A phenylalanine near the end of a helix, flanked by two arginines, is the most distinctive residue of this site on the target, a PF04463 family protein from Bacillota. All structures and binding changes here are a computer model's predictions, not observations.

Target sequence: MNILISSCLLGQQCRYDGVVKTYAAVEALLAHEEIHVIPFCPEQGGGLSTPRPAAERRGERVVTAAAVDVTAAYQRGAAEALKLAIRFRCVAALLKEKSPSCGSGAIYDGTFTRTLRAGDGVTAERLKQAGIPVYGESRAAEIMDLLSSHVFTS

Starting 84-residue minibinder: GSKKKAKRFLRRFAKEGILTEEEKKVVIEFLDETDEDIADLYDLYEFLVDKGARKAKKFFRKKGYSLKFYYSILEKIQRQLLKQ

Predicted structure:
């Protein structure tokens, strides 16, 4: 079962702040031999550096605190994520929560005040529109339900 | 033979600094233990992430490498594939 997974959830140095973190629920998911990983960082894949200024989504735009518009980079990364997910027949994506690229269900609201609102990051939105379910790291265990369905439905 | 092009890509990636010598070596060693025909960069990547993923993960663990190391190699090869 192929899953598109944000590279930072796999211990890669690709977060905007350059910090490497471990994610226990992700580690538990990856212990299953039937999980095949397609790693990707949409922000780096869209041409952004690591580290890079923090950005937040404002409607259809993504901007830094200094008002630099980085929307095109986010759109390129989302397009590459979708291309990979289709090409390798990913049944789901596991993406970093709250990110202006990868957040699903809740993202920062564009005020740079650590305030969340309902909504999706640019990549999460693009994948959902294509019918690919998106899970955050806190929901990694829910991907196991797909394994049960995949085994019975072939 | 059928792995010559895959090994050529890996050697080039190491020469260009895309992979370390250690990363190149472990992937070549893994490929030498398989029967898969690997004709191009796409076949190499697809084998590592899909067809041979279970075997690759076991091989890396047997050699003492973390899954983090394995995923890093996948991403480096993926970047080269996406440039084509």
């Amino acid at each position: 079962m192929n899953i598109l997974i944000s590279s930072c959830l796999l211990g890669q140095q690709c977060r905007y702040d350059g910090v490497v973190k471990t994610y226990a629920a992700v580690e538990a998911l990856l212990a299953h031999e039937e999980i095949h990983v397609i790693p990707f960082c949409p922000e780096q894949g869209g041409g952004l550096s690591t580290p890079r200024p923090a950005a937040e989504r404002r409607g259809e735009r993504v901007v830094t605190a200094a008002a630099v518009d980085v929307t095109a980079a986010y759109q390129r990364g989302a397009a590459e994520a979708l291309k990979l997910a289709i090409r390798f027949r990913c049944v789901a994506a596991l993406l970093k929560e709250k990110s202006p690229s990868c957040g699903s269900g809740a993202i920062y609201d564009g005020t740079f005040t650590r305030t969340l609102r309902a909504g999706d990051g640019v990549t999460a939105e693009r994948l959902k529109q294509a019918g690919i379910p998106v899970y955050g790291e806190s929901r990694a265990a829910e991907i196991m339900d797909l394994l049960s369905s995949h085994v019975f439905t072939s | 033979g059928s792995k010559k092009k895959a090994k050529r890509f890996l050697r080039r990636f190491a020469k260009e600094g895309i992979l370390t010598e250690e990363e190149k070596k472990v992937v070549i060693e893994f490929l030498d233990e398989t029967d898969e025909d690997i004709a191009d960069l796409y076949d190499l990547y697809e084998f590592l992430v899909d067809k041979g993923a279970r075997k690759a993960k076991k091989f890396f663990r047997k050699k003492g490498y973390s899954l983090k190391f394995y995923y890093s190699i996948l991403e480096k090869i993926q970047r080269q594939l996406l440039k084509q």

That phenylalanine is target Phe88. The binder's third helix runs past it toward target His36 and Glu33, while its fourth helix lies across target Leu10, Pro39 and Leu84. Every mutation is in the binder, and each mutant is made from and compared with the parent, the best design so far.

## Mutant 1: Glu46 and Lys68

Glu46 to Ser and Lys68 to Leu change a glutamate resting on target Phe88 and a lysine contacting target Gly11 and Gln12. Per the model, the pair probably impairs recognition and is dropped. Ser46 still meets Phe88, but Leu68 shifts to target Leu10 and loses its backbone hydrogen bond to Gln12, perhaps part of the cost.

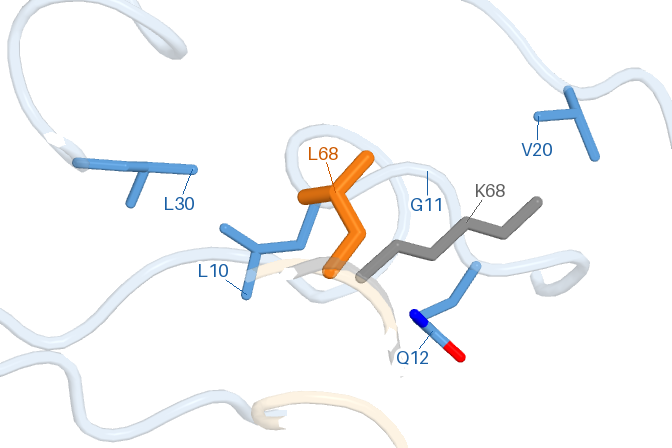
Lys68 to Leu near target Leu10, Gly11 and Gln12, with the old side chain gray, the new one orange and target residues blue. These views use one predicted model apiece and draw its polar contacts as dashes; the text follows the consensus of the predictions, so the two can differ.

## Mutant 2: Lys57 and Leu81

Next come Lys57 to Arg and Leu81 to Trp. The lysine hydrogen-bonds to the backbone of target Ile35, and the leucine only grazes target Arg87. Predicted binding improves, making this the parent. Arg57 bonds to the backbone of target Leu30, and Trp81 lies against target Leu84 and Phe88. The large indole plausibly covers nonpolar surface that leucine hardly reaches, though either mutation could contribute.

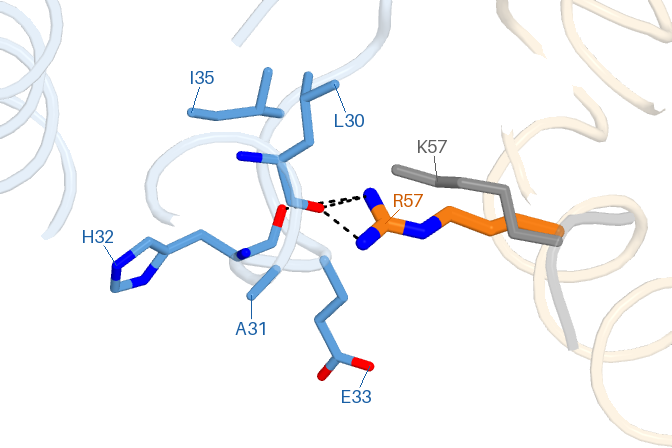
Lys57 to Arg beside target Leu30, Ala31 and Ile35.

## Mutant 3: Val49, Lys58, Tyr71 and Glu75

This combines Val49 to Met, Lys58 to His, Tyr71 to Phe and Glu75 to Gln. On the target, the valine touches Ile38 and Phe88, the lysine Glu33, the tyrosine Leu10, Leu30 and Val37, and the glutamate Ser7 and Pro39. The set is predicted to be detrimental, so the parent stays. Met49 and Phe71 keep their partners, but His58 loses the Glu33 salt bridge and Gln75 trades Pro39 for target Gln12. Either loss could matter.

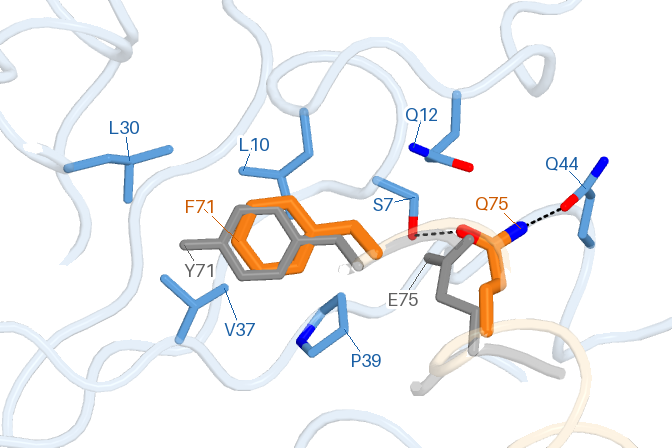
Tyr71 to Phe and Glu75 to Gln among target Ser7, Leu10, Val37 and Pro39.

## Mutant 4: Tyr45, Val49, Arg54 and Lys68

Tyr45 to Phe and Val49 to Leu alter residues on target Phe88, Arg54 to His one on target Glu33, and Lys68 to Tyr one on target Gly11. Together they are expected to weaken the complex greatly and are discarded. Those partners remain, and Tyr68 even adds target Leu10, Thr22 and Glu27. Binder Ala53 does leave target His36, but the contacts don't readily explain so large a drop.

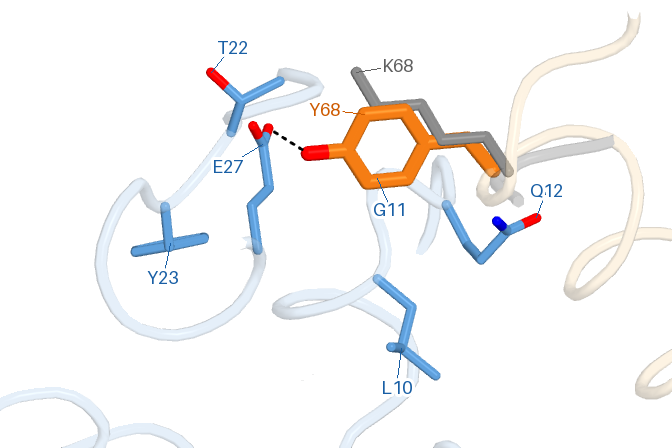
Lys68 to Tyr with target Leu10, Gly11, Thr22 and Glu27.

## Mutant 5: Arg57 and Leu67

Arg57 to Tyr and Leu67 to Trp both sit by target Leu30, whose backbone the arginine bonds to and which the leucine brushes. The model suggests impaired recognition, so neither is kept. Trp67 spreads over target Leu10, Glu27 and Leu30, while Tyr57 loses the hydrogen bond. The added packing apparently cannot make up for it.

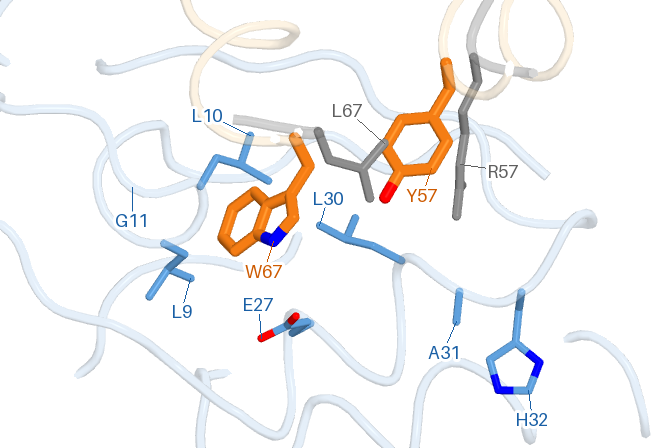
Leu67 to Trp and Arg57 to Tyr around target Leu10, Glu27 and Leu30.

## Mutant 6: Asp50 and Glu75

Asp50 to Ser shortens a hydrogen-bonding partner of target Asn2 and His36, and Glu75 to Asp shortens one of target Ser7. Modelled binding deteriorates sharply, and the parent stands. Ser50 makes no lasting contact, while Asp75 keeps Ser7 but no longer lies against target Pro39. Both positions may need the extra reach.

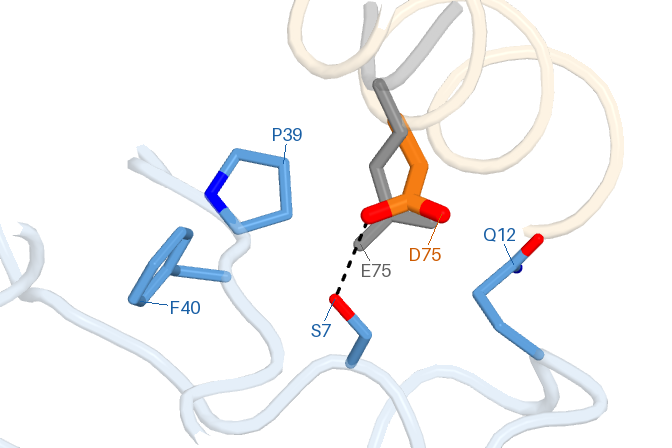
Glu75 to Asp near target Ser7 and Pro39.

## Mutant 7: Val49 and Lys68

Val49 to Ser, at target Ile38 and Phe88, accompanies Lys68 to Leu, at target Gly11. The pair is predicted to be highly detrimental and is dropped. Ser49 only skims the target, and Leu68 again moves to target Leu10. A small hydroxyl side chain is probably a poor substitute for valine between hydrophobic residues, though its effect isn't isolated.

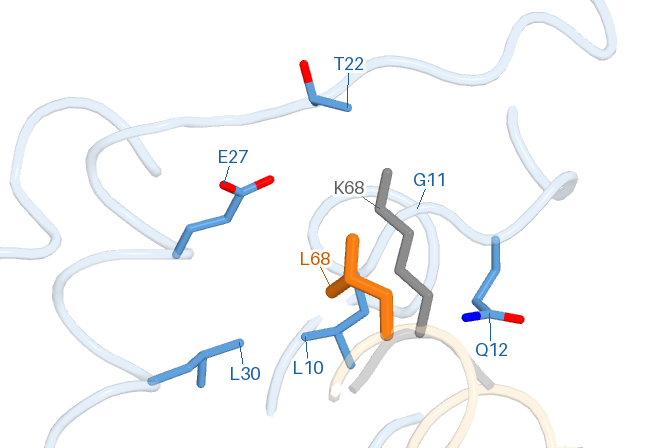
Lys68 to Leu beside target Leu10, Gly11 and Gln12.

## Mutant 8: Tyr42 and Leu82

Tyr42 to Ile removes a ring from target Arg87 and Phe88, and Leu82 to Ala trims a side chain on target Glu80. This is expected to leave the complex about as stable, and the parent is retained. Both new residues make only glancing contact, while binder Tyr71 and Gln78 find new partners. Either the old packing is dispensable or those shifts compensate.

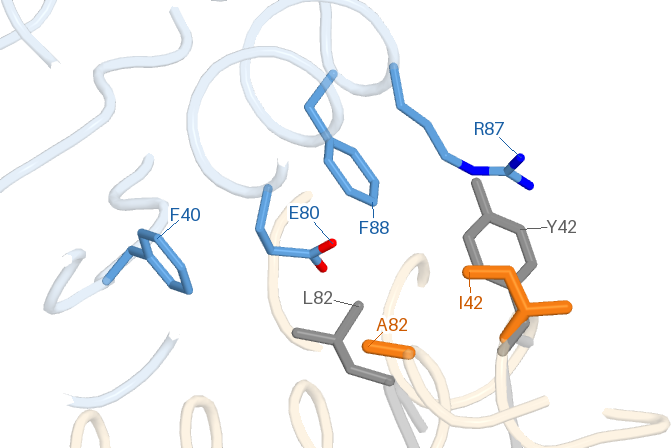
Tyr42 to Ile and Leu82 to Ala with target Glu80, Arg87 and Phe88.

## Mutant 9: Leu67 and Arg79

Leu67 to Phe and Arg79 to Gln change residues that just reach target Leu30 and Gln44, respectively. Per the model, recognition probably suffers, so both are dropped. Phe67 now rests on Leu30, and Gln79 has no persistent partner. These small changes offer no clear explanation.

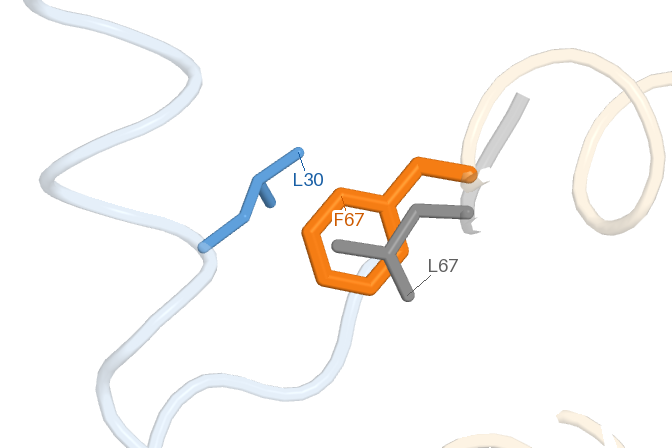
Leu67 to Phe next to target Leu30.

## Mutant 10: Lys25, Ser72, Glu75 and Trp81

The mutations are Lys25 to Glu, off the interface; Ser72 to Glu, near target Gln12; Glu75 to Asp, on target Ser7 and Pro39; and Trp81 to Leu, on target Leu84 and Phe88. Computed binding deteriorates greatly, and the parent stays. Glu72 and Asp75 settle against Gln12, but Asp75 leaves Pro39 and Leu81 loses hold of the target. The missing nonpolar contacts are likely contributors.

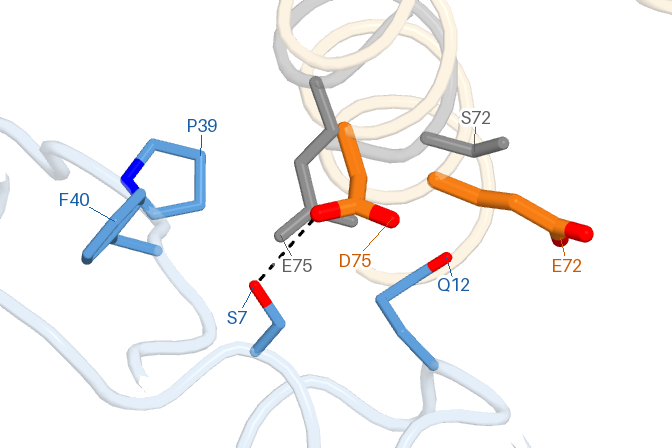
Glu75 to Asp and Ser72 to Glu near target Ser7, Gln12 and Pro39.

## Mutant 11: Asp40 and Lys58

Asp40 to Ser changes a binder loop residue with no target partner, and Lys58 to Arg changes one salt-bridged to target Glu33. The pair is predicted to be beneficial and is carried forward. Ser40 stays out of contact, while Arg58 keeps the bridge and also lies against Glu33. Its broad guanidinium group may fit better, although an indirect loop effect is possible.

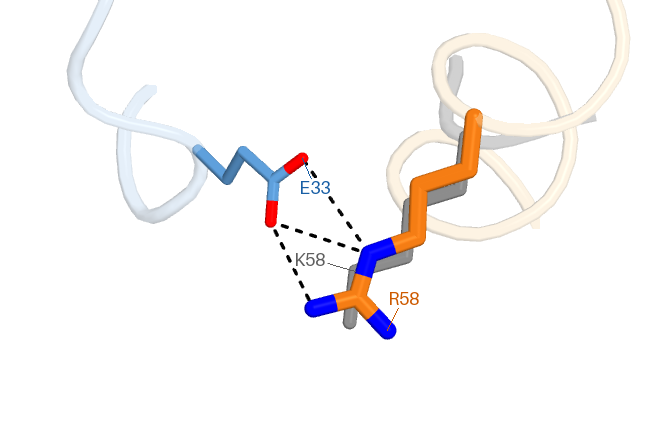
Lys58 to Arg beside target Glu33.

## Mutant 12: Ala39 and Lys62

Ala39 to Asn, in a binder loop, and Lys62 to Arg, in the third helix, involve no consistent target contacts. They are expected to leave binding essentially unchanged and aren't kept. Neither replacement engages the target, which presumably explains the result.

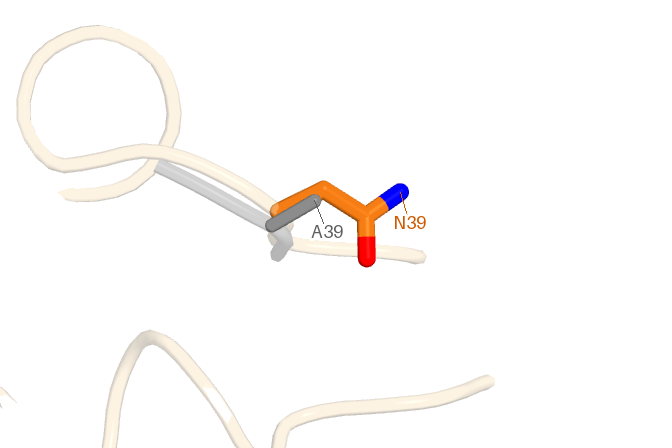
Ala39 to Asn, with no target residue close enough to draw.

## Mutant 13: Tyr45 and Arg57

Tyr45 to Phe takes the hydroxyl off a ring on target Phe88, and Arg57 to His replaces a hydrogen-bond donor to target Leu30. The model points to severely impaired recognition, so the parent remains. Phe45 keeps its contact, but His57 loses the bond, and binder Arg58 and Arg61 lose interactions with target Glu33. Histidine may be too short here, though the missing hydroxyl could also count.

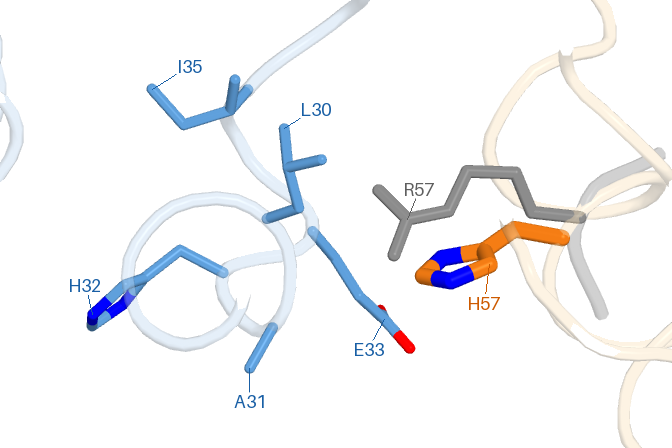
Arg57 to His near target Leu30, Ala31 and Glu33.

## Mutant 14: Ser40, Asp50, Ser72 and Trp81

Here Ser40 to Asp joins Asp50 to Asn, Ser72 to Arg and Trp81 to Leu. On the target, the first touches nothing, the second His36 and Arg89, the third Gln12 faintly, and the fourth Leu84 and Phe88. Predicted binding deteriorates, and the set is dropped. Arg72 gains a hydrogen bond to Gln12, but neutral Asn50 loses the Arg89 salt bridge and Leu81 scarcely reaches Phe88. The losses probably outweigh the gain.

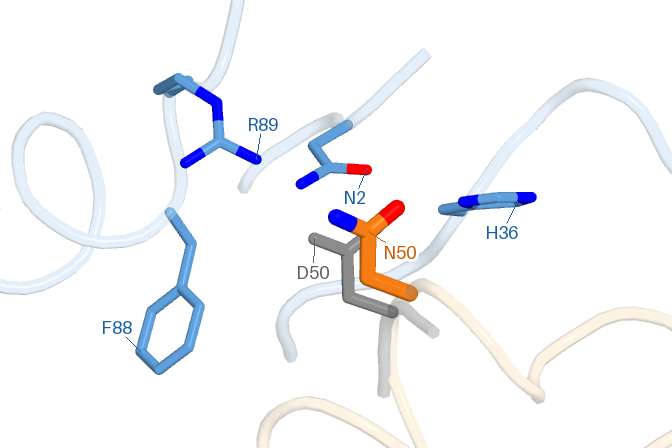
Asp50 to Asn with target Asn2, His36 and Arg89.

## Mutant 15: Lys5, Glu23, Tyr42 and Gln78

Lys5 to Val and Glu23 to Gln lie off the interface. With them come Tyr42 to Asp, on target Arg87 and Phe88, and Gln78 to Gly, where glutamine bonds to the backbone of target Pro39. Per the model, the set probably enhances recognition, and all four enter the parent.

Binder Asp42 and Glu46 now form salt bridges with Arg87. Gly78 makes no contact, but binder Trp81 adds target Lys83 and binder Leu82 adds target Phe40. Charge pairing may help, and glycine may let the helix settle closer, but neither is tested alone.

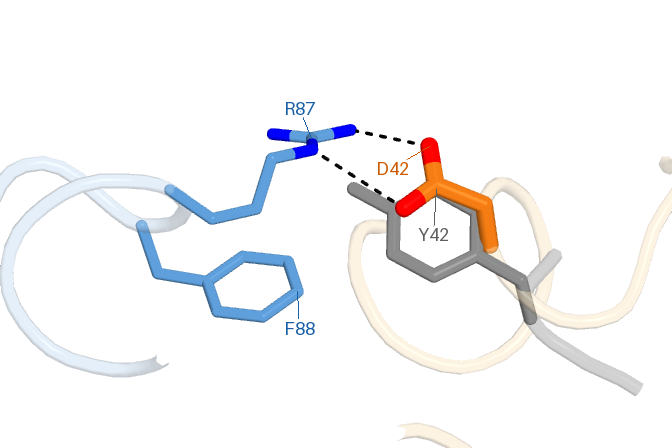
Tyr42 to Asp beside target Arg87 and Phe88.

## Mutant 16: Tyr45, Asp50, Trp81 and Lys83

Tyr45 to Phe and Trp81 to Leu change rings on target Phe88, Asp50 to Asn changes a partner of target Arg89, and Lys83 to Arg changes a noncontacting binder residue. The combination is expected to weaken the complex substantially and is discarded. Asn50 bonds to target Asn2 and His36 but lacks the salt bridge, Leu81 gives up target Lys83 and Leu84, and binder Glu46 and Val49 leave Phe88. Both charge pairing and packing seem to suffer.

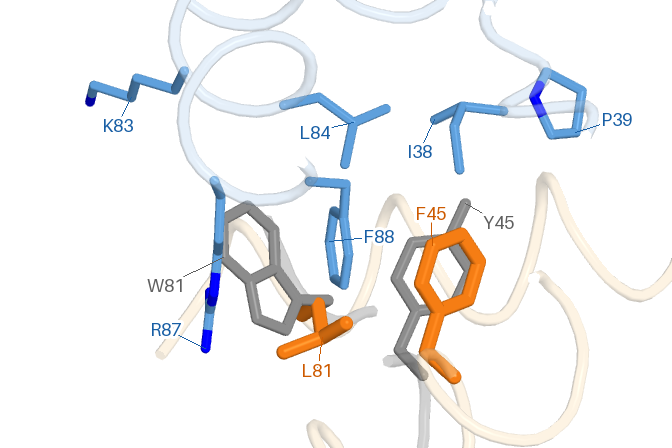
Trp81 to Leu and Tyr45 to Phe around target Ile38, Leu84 and Phe88.

## Mutant 17: Ala53 and Leu82

Ala53 to Gly removes a methyl on target His36, and Leu82 to Phe enlarges a residue among target Phe40, Glu80, Lys83 and Leu84. This is predicted to be very detrimental, so the parent stays. Gly53 loses His36, and Phe82 retains only Glu80. Besides the lost packing, glycine may loosen this stretch of helix.

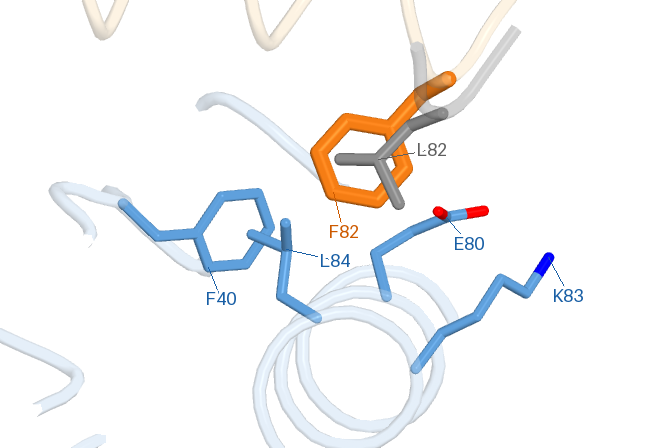
Leu82 to Phe among target Phe40, Glu80, Lys83 and Leu84.

## Mutant 18: Arg54 and Leu82

Leu82 to Phe, in the same pocket, now pairs with Arg54 to Lys, on target Glu33. Modelled binding deteriorates, and neither is kept. Lys54 adds a salt bridge to target Glu34, but Phe82 again misses target Phe40 and Leu84, suggesting the rigid ring fits poorly. The drop is smaller than in the previous mutant, hinting that Ala53 to Gly carries its own cost.

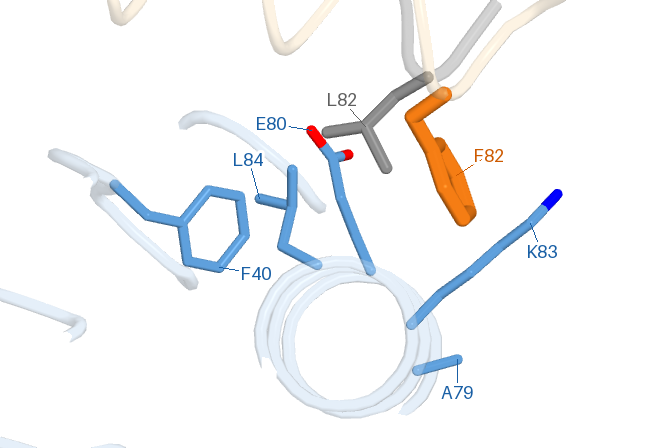
Leu82 to Phe near target Phe40, Ala79, Glu80, Lys83 and Leu84.

## What the predictions favor

The best design is mutant 15, confidently modelled and predicted to bind far better than the start. It carries Lys5 to Val, Glu23 to Gln, Asp40 to Ser, Tyr42 to Asp, Lys57 to Arg, Lys58 to Arg, Gln78 to Gly and Leu81 to Trp.

Its sequence: GSKKVAKRFLRRFAKEGILTEEQKKVVIEFLDETDEDIASLDDLYEFLVDKGARKARRFFRKKGYSLKFYYSILEKIGRQWLKQ

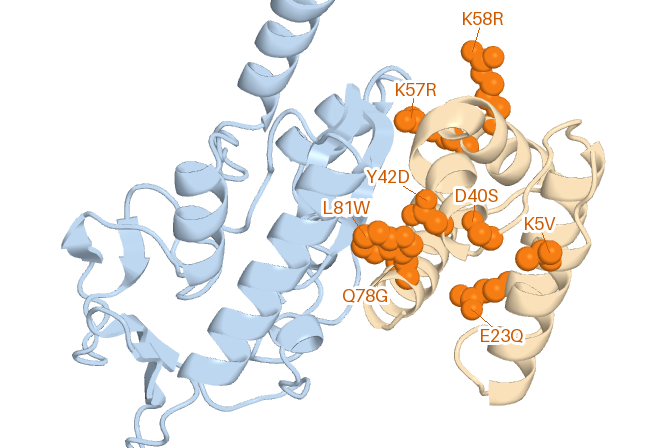
The final complex, target pale blue and binder pale orange, with side chains that differ from the start as orange spheres.

Because the mutations always come in groups, preferences at single positions are inferences. The predictions favor a close hydrophobic fit over target Ile38, Leu84 and Phe88, supplied by binder Tyr45, Val49, Trp81 and Leu82. Alongside it, they favor acids at binder positions 42, 46 and 50, facing target Arg87 and Arg89.

Toward the target's Leu30 to Glu33 stretch, they favor arginines at binder positions 54, 57 and 58, long enough to reach the backbone and the glutamate. The interface is completed by binder Ala53 on target His36, binder Lys68 on target Gly11, binder Tyr71 on target Leu10, Leu30 and Val37, and binder Leu74 and Glu75 on target Pro39.

The predictions disfavor designs that shrink binder Trp81, Ala53 or Glu75, neutralize Asp50, replace Val49 or Lys68, or strip the hydroxyl from Tyr45, although contacts don't explain that last pattern. They also argue against aromatic rings at binder positions 57, 67, 68 and 82, even where a ring touches more of the target.